Student: How does a binder grip a site offering so few large side chains? The target is an acylphosphatase from Flavobacteriales, and the binder is a nanobody.

Target sequence: MKSQKIKVRGTVQGVYFRKYTQAKAEELKLKGWVANRLDGSVDILAMGDSDTLEQFKKWLWTGSPGSMVGSVAAEETNPQELEGFSIIDTF

Starting nanobody: QVQLAESGGGLVQAGGSLRLSCAASGRISSLYTMGWFRQAPGKERDFVAGIYFRDGRTYYADSVKGRFTITRDNYKNTLYLQMDSLKPEDTAVYYCKGKLRGSSRYDTYDVWGQGTLVTVSS

In silico complex, binder last:
Amino acid sequence: MKSQKIKVRGTVQGVYFRKYTQAKAEELKLKGWVANRLDGSVDILAMGDSDTLEQFKKWLWTGSPGSMVGSVAAEETNPQELEGFSIIDTF
Amino acid sequence: QVQLAESGGGLVQAGGSLRLSCAASGRISSLYTMGWFRQAPGKERDFVAGIYFRDGRTYYADSVKGRFTITRDNYKNTLYLQMDSLKPEDTAVYYCKGKLRGSSRYDTYDVWGQGTLVTVSS
């Protein structure tokens, strides 16, 4: 199991991006969360196998219909004990 | 389907200006947002600028802020990129991208134009 912290920048808030992200992560059976950040970016924690995480990151460039993603930056992180994939509050 | 066609590329001296156009046709009511990307030789395609149709919000890559302006003419369904203070580093094929809702709930897809070449000579 791999764990990645992902920052997405662009027009990604107020466009249902988190809802579409949750739906995609659930389809791919990833665990983690997605949250808006005060600087306008979206942060994601995603845990799953390596190939599935690559599919997910590729999808993040697409995002929701109203979004326009300008960057997707990921870093490896230690796995956490989490169930499912949640939308969490802005932090 | 939606088709995108870019135009306005060419050769320009550093410090000069160009305006790119992207005409959208087909089922254009399905478009939610559009943007510009560019690909320099040997490099990956990079984001340049985007515009959200519902409220007109724009977003720019840091490398072009203050020099490039994205606009949209809703009547002509045309996206523009005004490029000022051009640098040799801006040399690339510029692509227009559109974002559409797919047929399933939470389904989204991209459409791309064929690209237009911008060459900025020093």
């Amino acid at each position: 199991m791999k764990s990645q912290k992902i920052k997405v920048r662009g027009t990604v808030q107020g466009v249902y991006f988190r809802k579409y992200t949750q739906a995609k992560a659930e389809e791919l059976k990833l665990k983690g969360w997605v949250a808006n950040r005060l600087d306008g970016s979206v942060d994601i924690l995603a845990m799953g196998d390596s190939d599935t995480l690559e599919q997910f990151k590729k999808w993040l460039w697409t995002g929701s219909p109203g979004s326009m993603v300008g960057s997707v930056a990921a870093e490896e992180t230690n796995p956490q004990e989490l169930e499912g994939f949640s939308i969490i509050d802005t932090f | 389907q939606v088709q995108l066609a870019e135009s306005g590329g060419g050769l320009v001296q550093a410090g000069g200006s160009l305006r790119l156009s992207c005409a959208a046709s087909g089922r254009i009511s399905s478009l939610y947002t559009m943007g510009w990307f560019r690909q320099a030789p040997g490099k990956e395609r990079d984001f340049v600028a985007g515009i959200y149709f519902r409220d007109g919000r724009t977003y720019y890559a840091d490398s072009v802020k203050g020099r490039f302006t994205i606009t949209r003419d809703n009547y002509k369904n045309t996206l523009y990129l005004q490029m000022d203070s051009l640098k040799p580093e801006d040399t690339a094929v510029y692509y227009c991208k559109g974002k559409l809702r797919g047929s399933s709930r939470y389904d989204t897809y991209d459409v791309w134009g064929q690209g237009t070449l911008v060459t900025v000579s020093s």

Tutor: Much of the site is glycine-rich loop, where exposed backbone needs hydrogen-bond partners, while the target's P65, M68 and Y20 offer nonpolar surface. Numbering is sequential along each chain, not an antibody scheme. Nothing here is measured: structures and outcomes alike are computed. Each step is compared with the reference, the best design so far.

Student: In the binder's CDR3, D107 grazes target Y20, while T108 lies against target T62 through P65 and hydrogen-bonds to the G63 backbone. What does D107E+T108V do to affinity?

Tutor: It raises predicted affinity and becomes the reference. E107 makes no steady contact. V108 gives up G63 but packs against target Y20, T62, S64 and P65. Added nonpolar contact may explain the gain, though neither edit is tested alone.

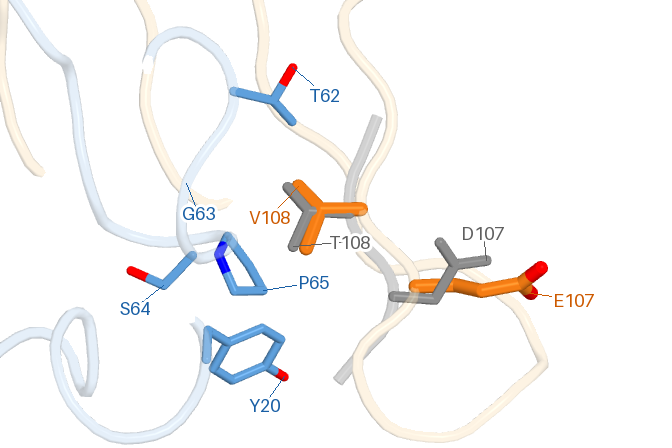
D107E+T108V near target Y20, T62 and P65, with old side chains gray, new ones orange and target residues blue. Each close-up shows one of several predicted models, with close polar atoms joined by dashes; only those that persist from model to model count as bonds in the text.

Student: The binder's K97, in CDR3, hydrogen-bonds to the backbone of target W61. Is K97G likely to be harmful?

Tutor: Yes, predicted binding falls sharply, and no reliable pose emerges. Glycine cannot reach that backbone, so the lysine probably serves as an anchor.

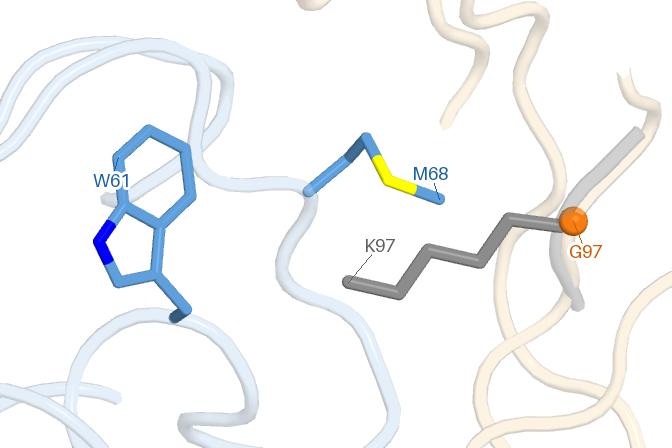
K97G overlaid on the reference pose, near target W61 and M68.

Student: Y52, in the binder's CDR2, rests against target V15 and G66. Does Y52F enhance binding?

Tutor: No, it reduces predicted binding. F52 keeps V15 but loses G66. Without its hydroxyl, the ring may be a poorer match for this polar stretch of backbone.

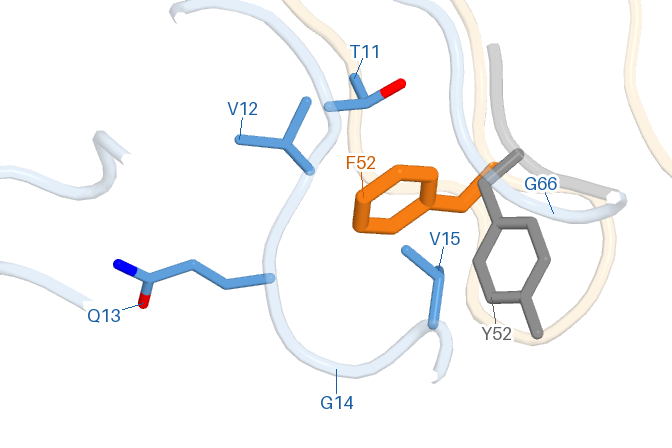
Y52F near target V15 and G66.

Student: Take that same Y52 together with binder V108, which touches target Y20, T62, S64 and P65. What verdict would you give Y52R+V108T?

Tutor: Neutral; predicted binding is flat, so the reference stays. R52 only brushes target T11, V15, G66 and M68. T108 recovers the G63 hydrogen bond but stops packing against Y20 and S64. The edits could each be neutral or could offset one another.

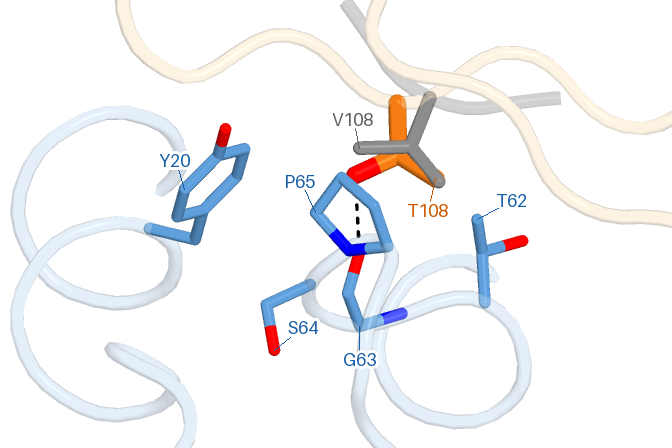
V108T near target Y20, T62, G63 and P65.

Student: Binder Y52 still lies against target V15 and G66. How does Y52N affect affinity?

Tutor: Predicted affinity rises, and this becomes the reference. N52 trades that packing for a hydrogen bond to the G66 backbone, while binder K99 shifts its packing from target T62 to P65. A compact, neutral side chain may let the loops settle together better.

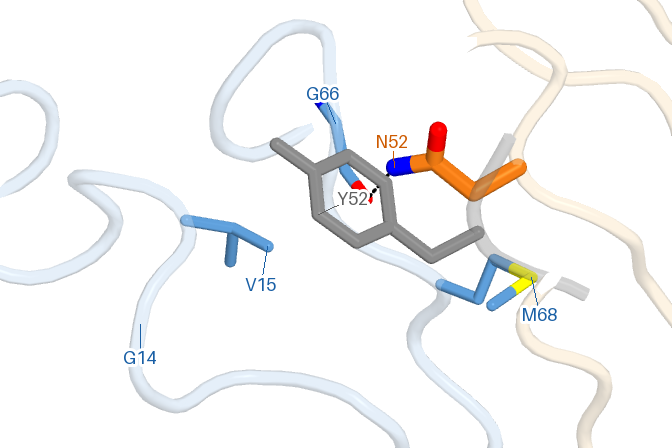
Y52N near target V15, G66 and M68.

Student: That K99, in CDR3, also hydrogen-bonds to the backbone of target T62, S64 and S67, and to the S67 side chain. Is K99W likely to hurt?

Tutor: Yes, the predicted loss is large, and the pose shifts. W99 lies against target G66, S67 and M68, keeping only the S67 backbone bond. Lysine's ammonium group can donate to several oxygens at once, which an indole presumably cannot replace.

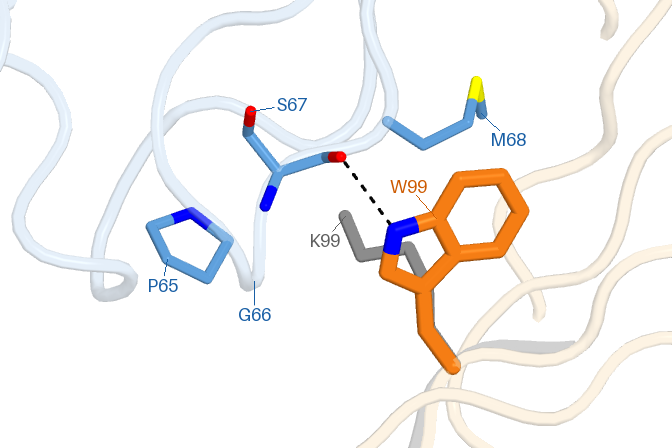
K99W near target P65 through M68, with the reference overlaid on the variant's pose.

Student: T33, in the binder's CDR1, sits against target G66 and M68. Does T33Y strengthen binding?

Tutor: No, predicted binding is much weaker, with no trustworthy pose. There is probably too little room for a ring so near the target loop.

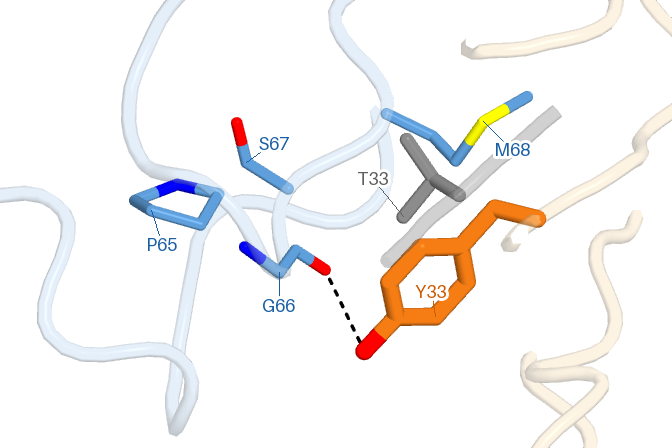
T33Y near target P65 through M68.

Student: Binder N52 has its hydrogen bond to the backbone of target G66. What is your verdict on N52G?

Tutor: Neutral; predicted binding holds, and N52 stays. G52 has no steady contact, but binder T33 gains hydrogen bonds to the backbone of target P65 and G66. The asparagine's bond therefore looks replaceable, and its earlier benefit may owe more to removing the ring.

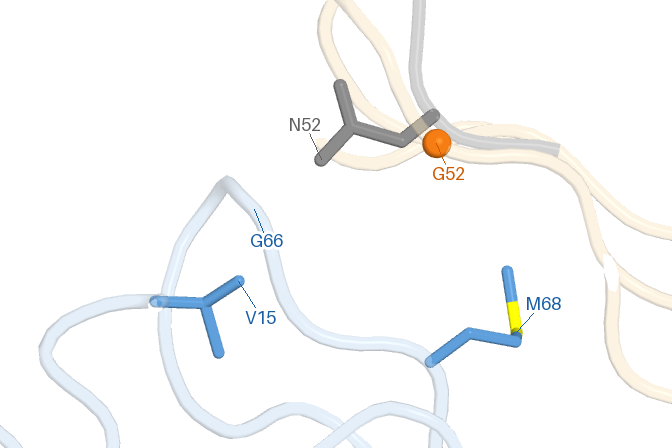
N52G near target V15, G66 and M68.

Student: Back at binder T33, against target G66 and M68, what does T33L do to affinity?

Tutor: It lowers predicted affinity greatly, leaving no dependable pose. Leucine and tyrosine are both larger than threonine, and neither keeps a hydroxyl close to the main chain, so this spot appears to need something short and perhaps polar.

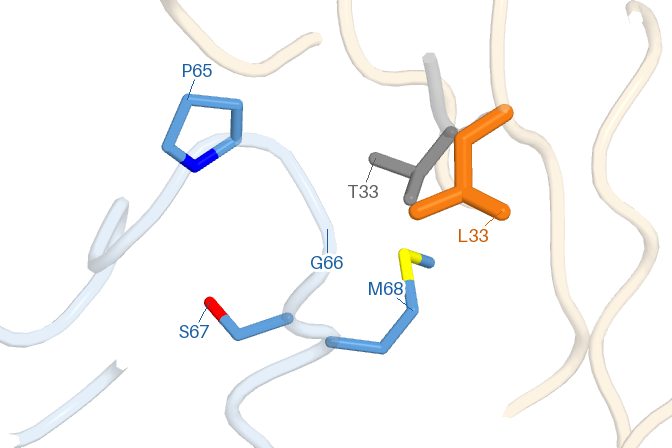
T33L near target P65 through M68.

Student: The binder's Y32, in CDR1, touches target P65, and its Y59, in CDR2, touches target G10. Is Y32W+Y59R likely to be harmful?

Tutor: Yes, very harmful in the prediction. Yet W32 still meets P65, and R59 keeps G10 and adds M68. The contacts don't explain the loss, and neither edit can be singled out.

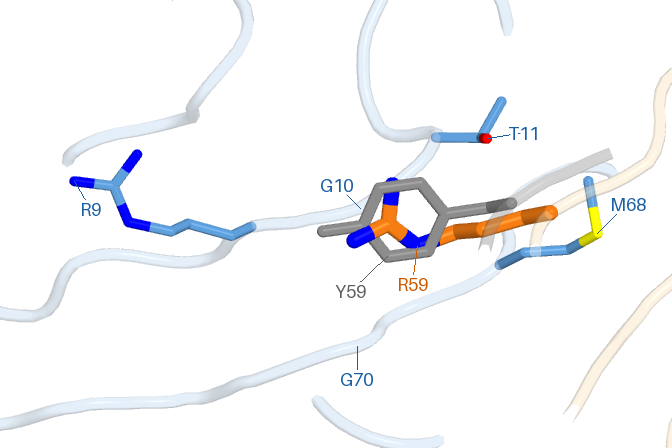
Y59R near target R9, G10, T11 and M68.

Student: Does N52E, replacing the binder amide that bonds to target G66, enhance binding?

Tutor: No, it strongly reduces predicted binding. E52 touches G66 without the hydrogen bond. Since glycine manages without that bond, the likelier problem is a negative charge near backbone carbonyls, to which glutamate cannot donate.

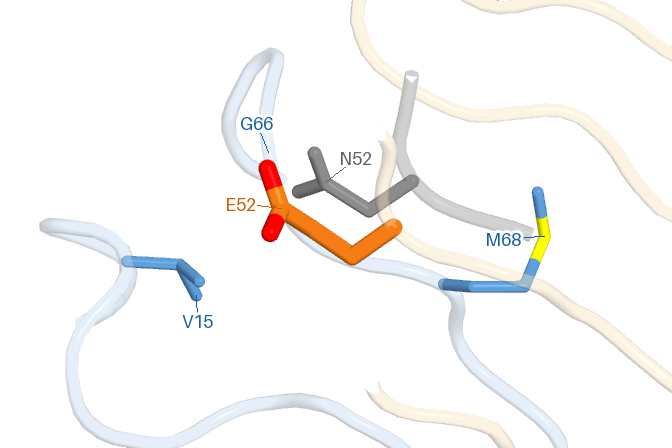
N52E near target V15, G66 and M68.

Student: Y109, in the binder's CDR3, only skims target T62. How would you judge Y109F?

Tutor: Neutral; predicted binding is flat, and the tyrosine stays. F109 has no steady contact, suggesting that the hydroxyl contributes little at this edge of the interface.

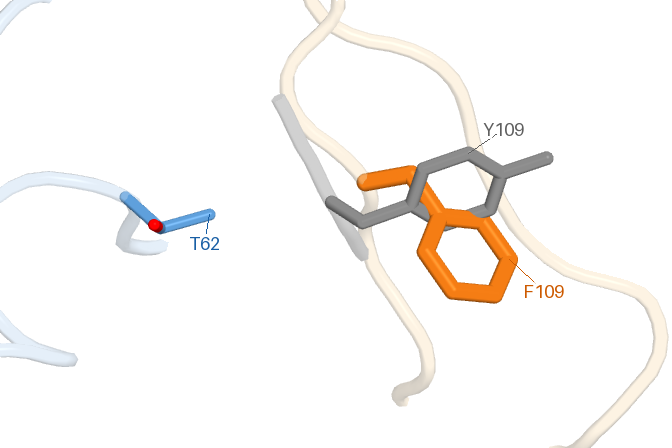
Y109F near target T62.

Student: With binder Y32 resting on target P65, what does Y32L do to affinity?

Tutor: It lowers predicted affinity. L32 still touches P65, but binder N52 loses its bond to target G66, despite added packing elsewhere. A flat aromatic face may fit proline better than a branched chain does.

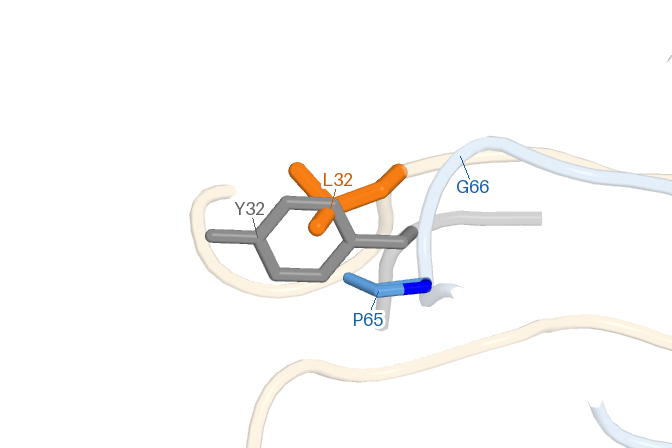
Y32L near target P65 and G66.

Student: Binder K99 bonds to target T62, S64 and S67 and touches P65. Is K99F likely to harm binding?

Tutor: Yes, severely in the prediction, which finds no convincing pose. Phenylalanine's side chain donates no hydrogen bonds. Alongside the tryptophan result, this suggests that bulk cannot substitute for lysine's polar network.

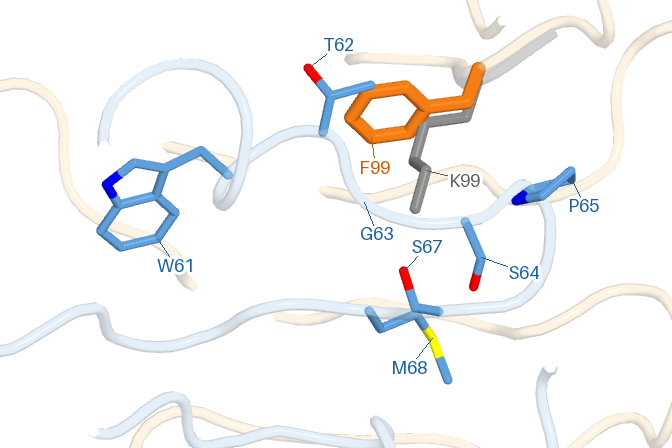
K99F overlaid on the reference pose, near target T62, S64, P65 and S67.

Student: Binder T58, in CDR2, grazes target T11 and M68, and binder R101, in CDR3, lies against target P65. Does T58L+R101Y improve binding?

Tutor: No, predicted binding drops steeply. L58 makes no steady contact, Y101 still meets P65, and binder F47 gains target M68. These modest changes don't account for the drop, and either edit could be responsible.

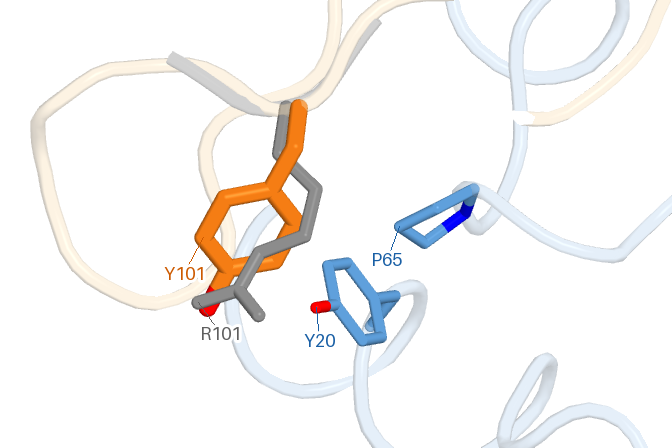
R101Y near target Y20 and P65.

Student: G35, in the binder's CDR1, has no steady contact with the target. What verdict does G35L get?

Tutor: Favourable; predicted binding goes up, making this the reference. L35 packs against target M68, and binder T33 gains a hydrogen bond to the backbone of target P65. Leucine probably fills an empty space beside the nonpolar methionine.

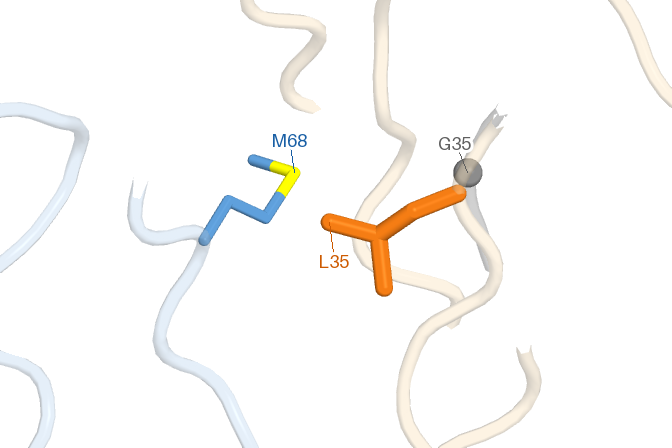
G35L near target M68.

Student: Binder Y32 still rests on target P65. What happens to affinity with Y32H?

Tutor: Nothing meaningful; predicted affinity holds steady, and Y32 stays. H32 keeps the proline contact, and binder R57 picks up target T11. Histidine being tolerated where leucine is not fits a preference for a flat ring.

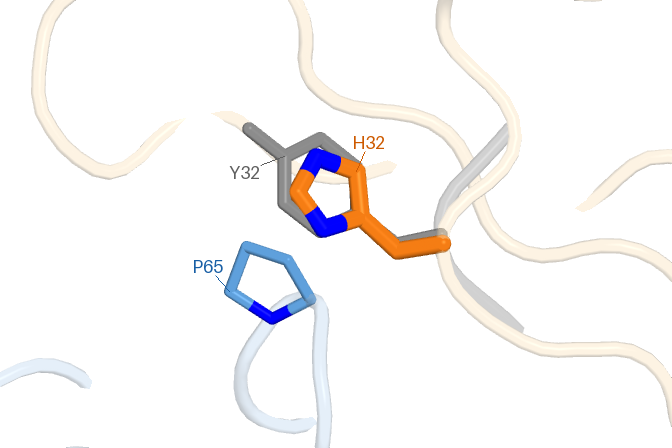
Y32H near target P65.

Student: G50, in the binder's CDR2, is just within reach of target M68. Is G50D likely to be harmful?

Tutor: Yes, the predicted loss is large, and no pose is well supported. Aspartate probably crowds the methionine or buries a charge without a partner.

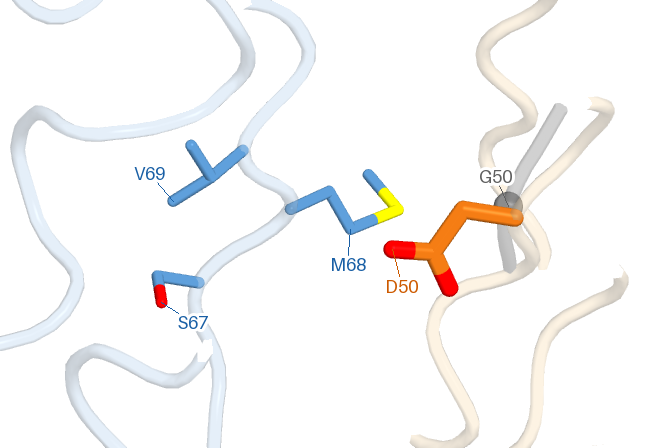
G50D near target S67, M68 and V69.

Student: Which design comes out best overall?

Tutor: The one carrying G35L+Y52N+D107E+T108V. It is predicted to bind far better than the start, with a confidently modelled interface.

Final nanobody: QVQLAESGGGLVQAGGSLRLSCAASGRISSLYTMLWFRQAPGKERDFVAGINFRDGRTYYADSVKGRFTITRDNYKNTLYLQMDSLKPEDTAVYYCKGKLRGSSRYEVYDVWGQGTLVTVSS

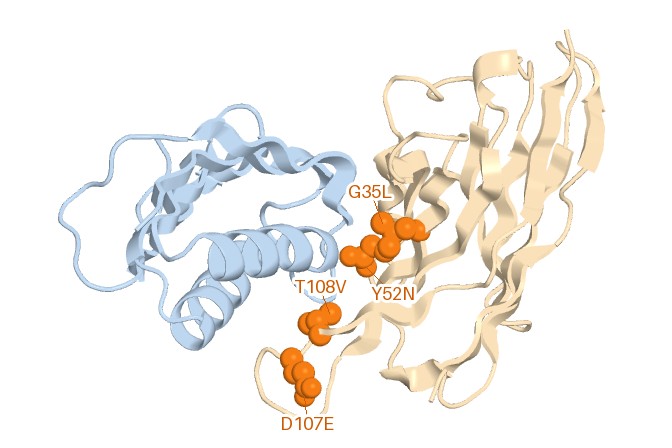
The whole final complex, with the target pale blue, the binder pale orange and side chains that differ from the start as orange spheres.

Student: So what does this target want from a binder?

Tutor: The predictions favor hydrogen-bond donors for the target backbone from W61 to S67, supplied by binder K97 and K99. Beside them, they favor a short T33, a small neutral residue at binder position 52, a flat ring such as tyrosine or histidine at 32 against target P65, and leucine at 35 against target M68. Binder V108 and Y106 cover target Y20, and D110 bonds to target T62, though none is tested alone.

On the binder, the predictions argue against removing the side chain at 97, aromatic rings at 99, bulk at 33, and acids at 50 or 52. Extra nonpolar bulk seems to help where it fills a gap without displacing the backbone hydrogen bonds.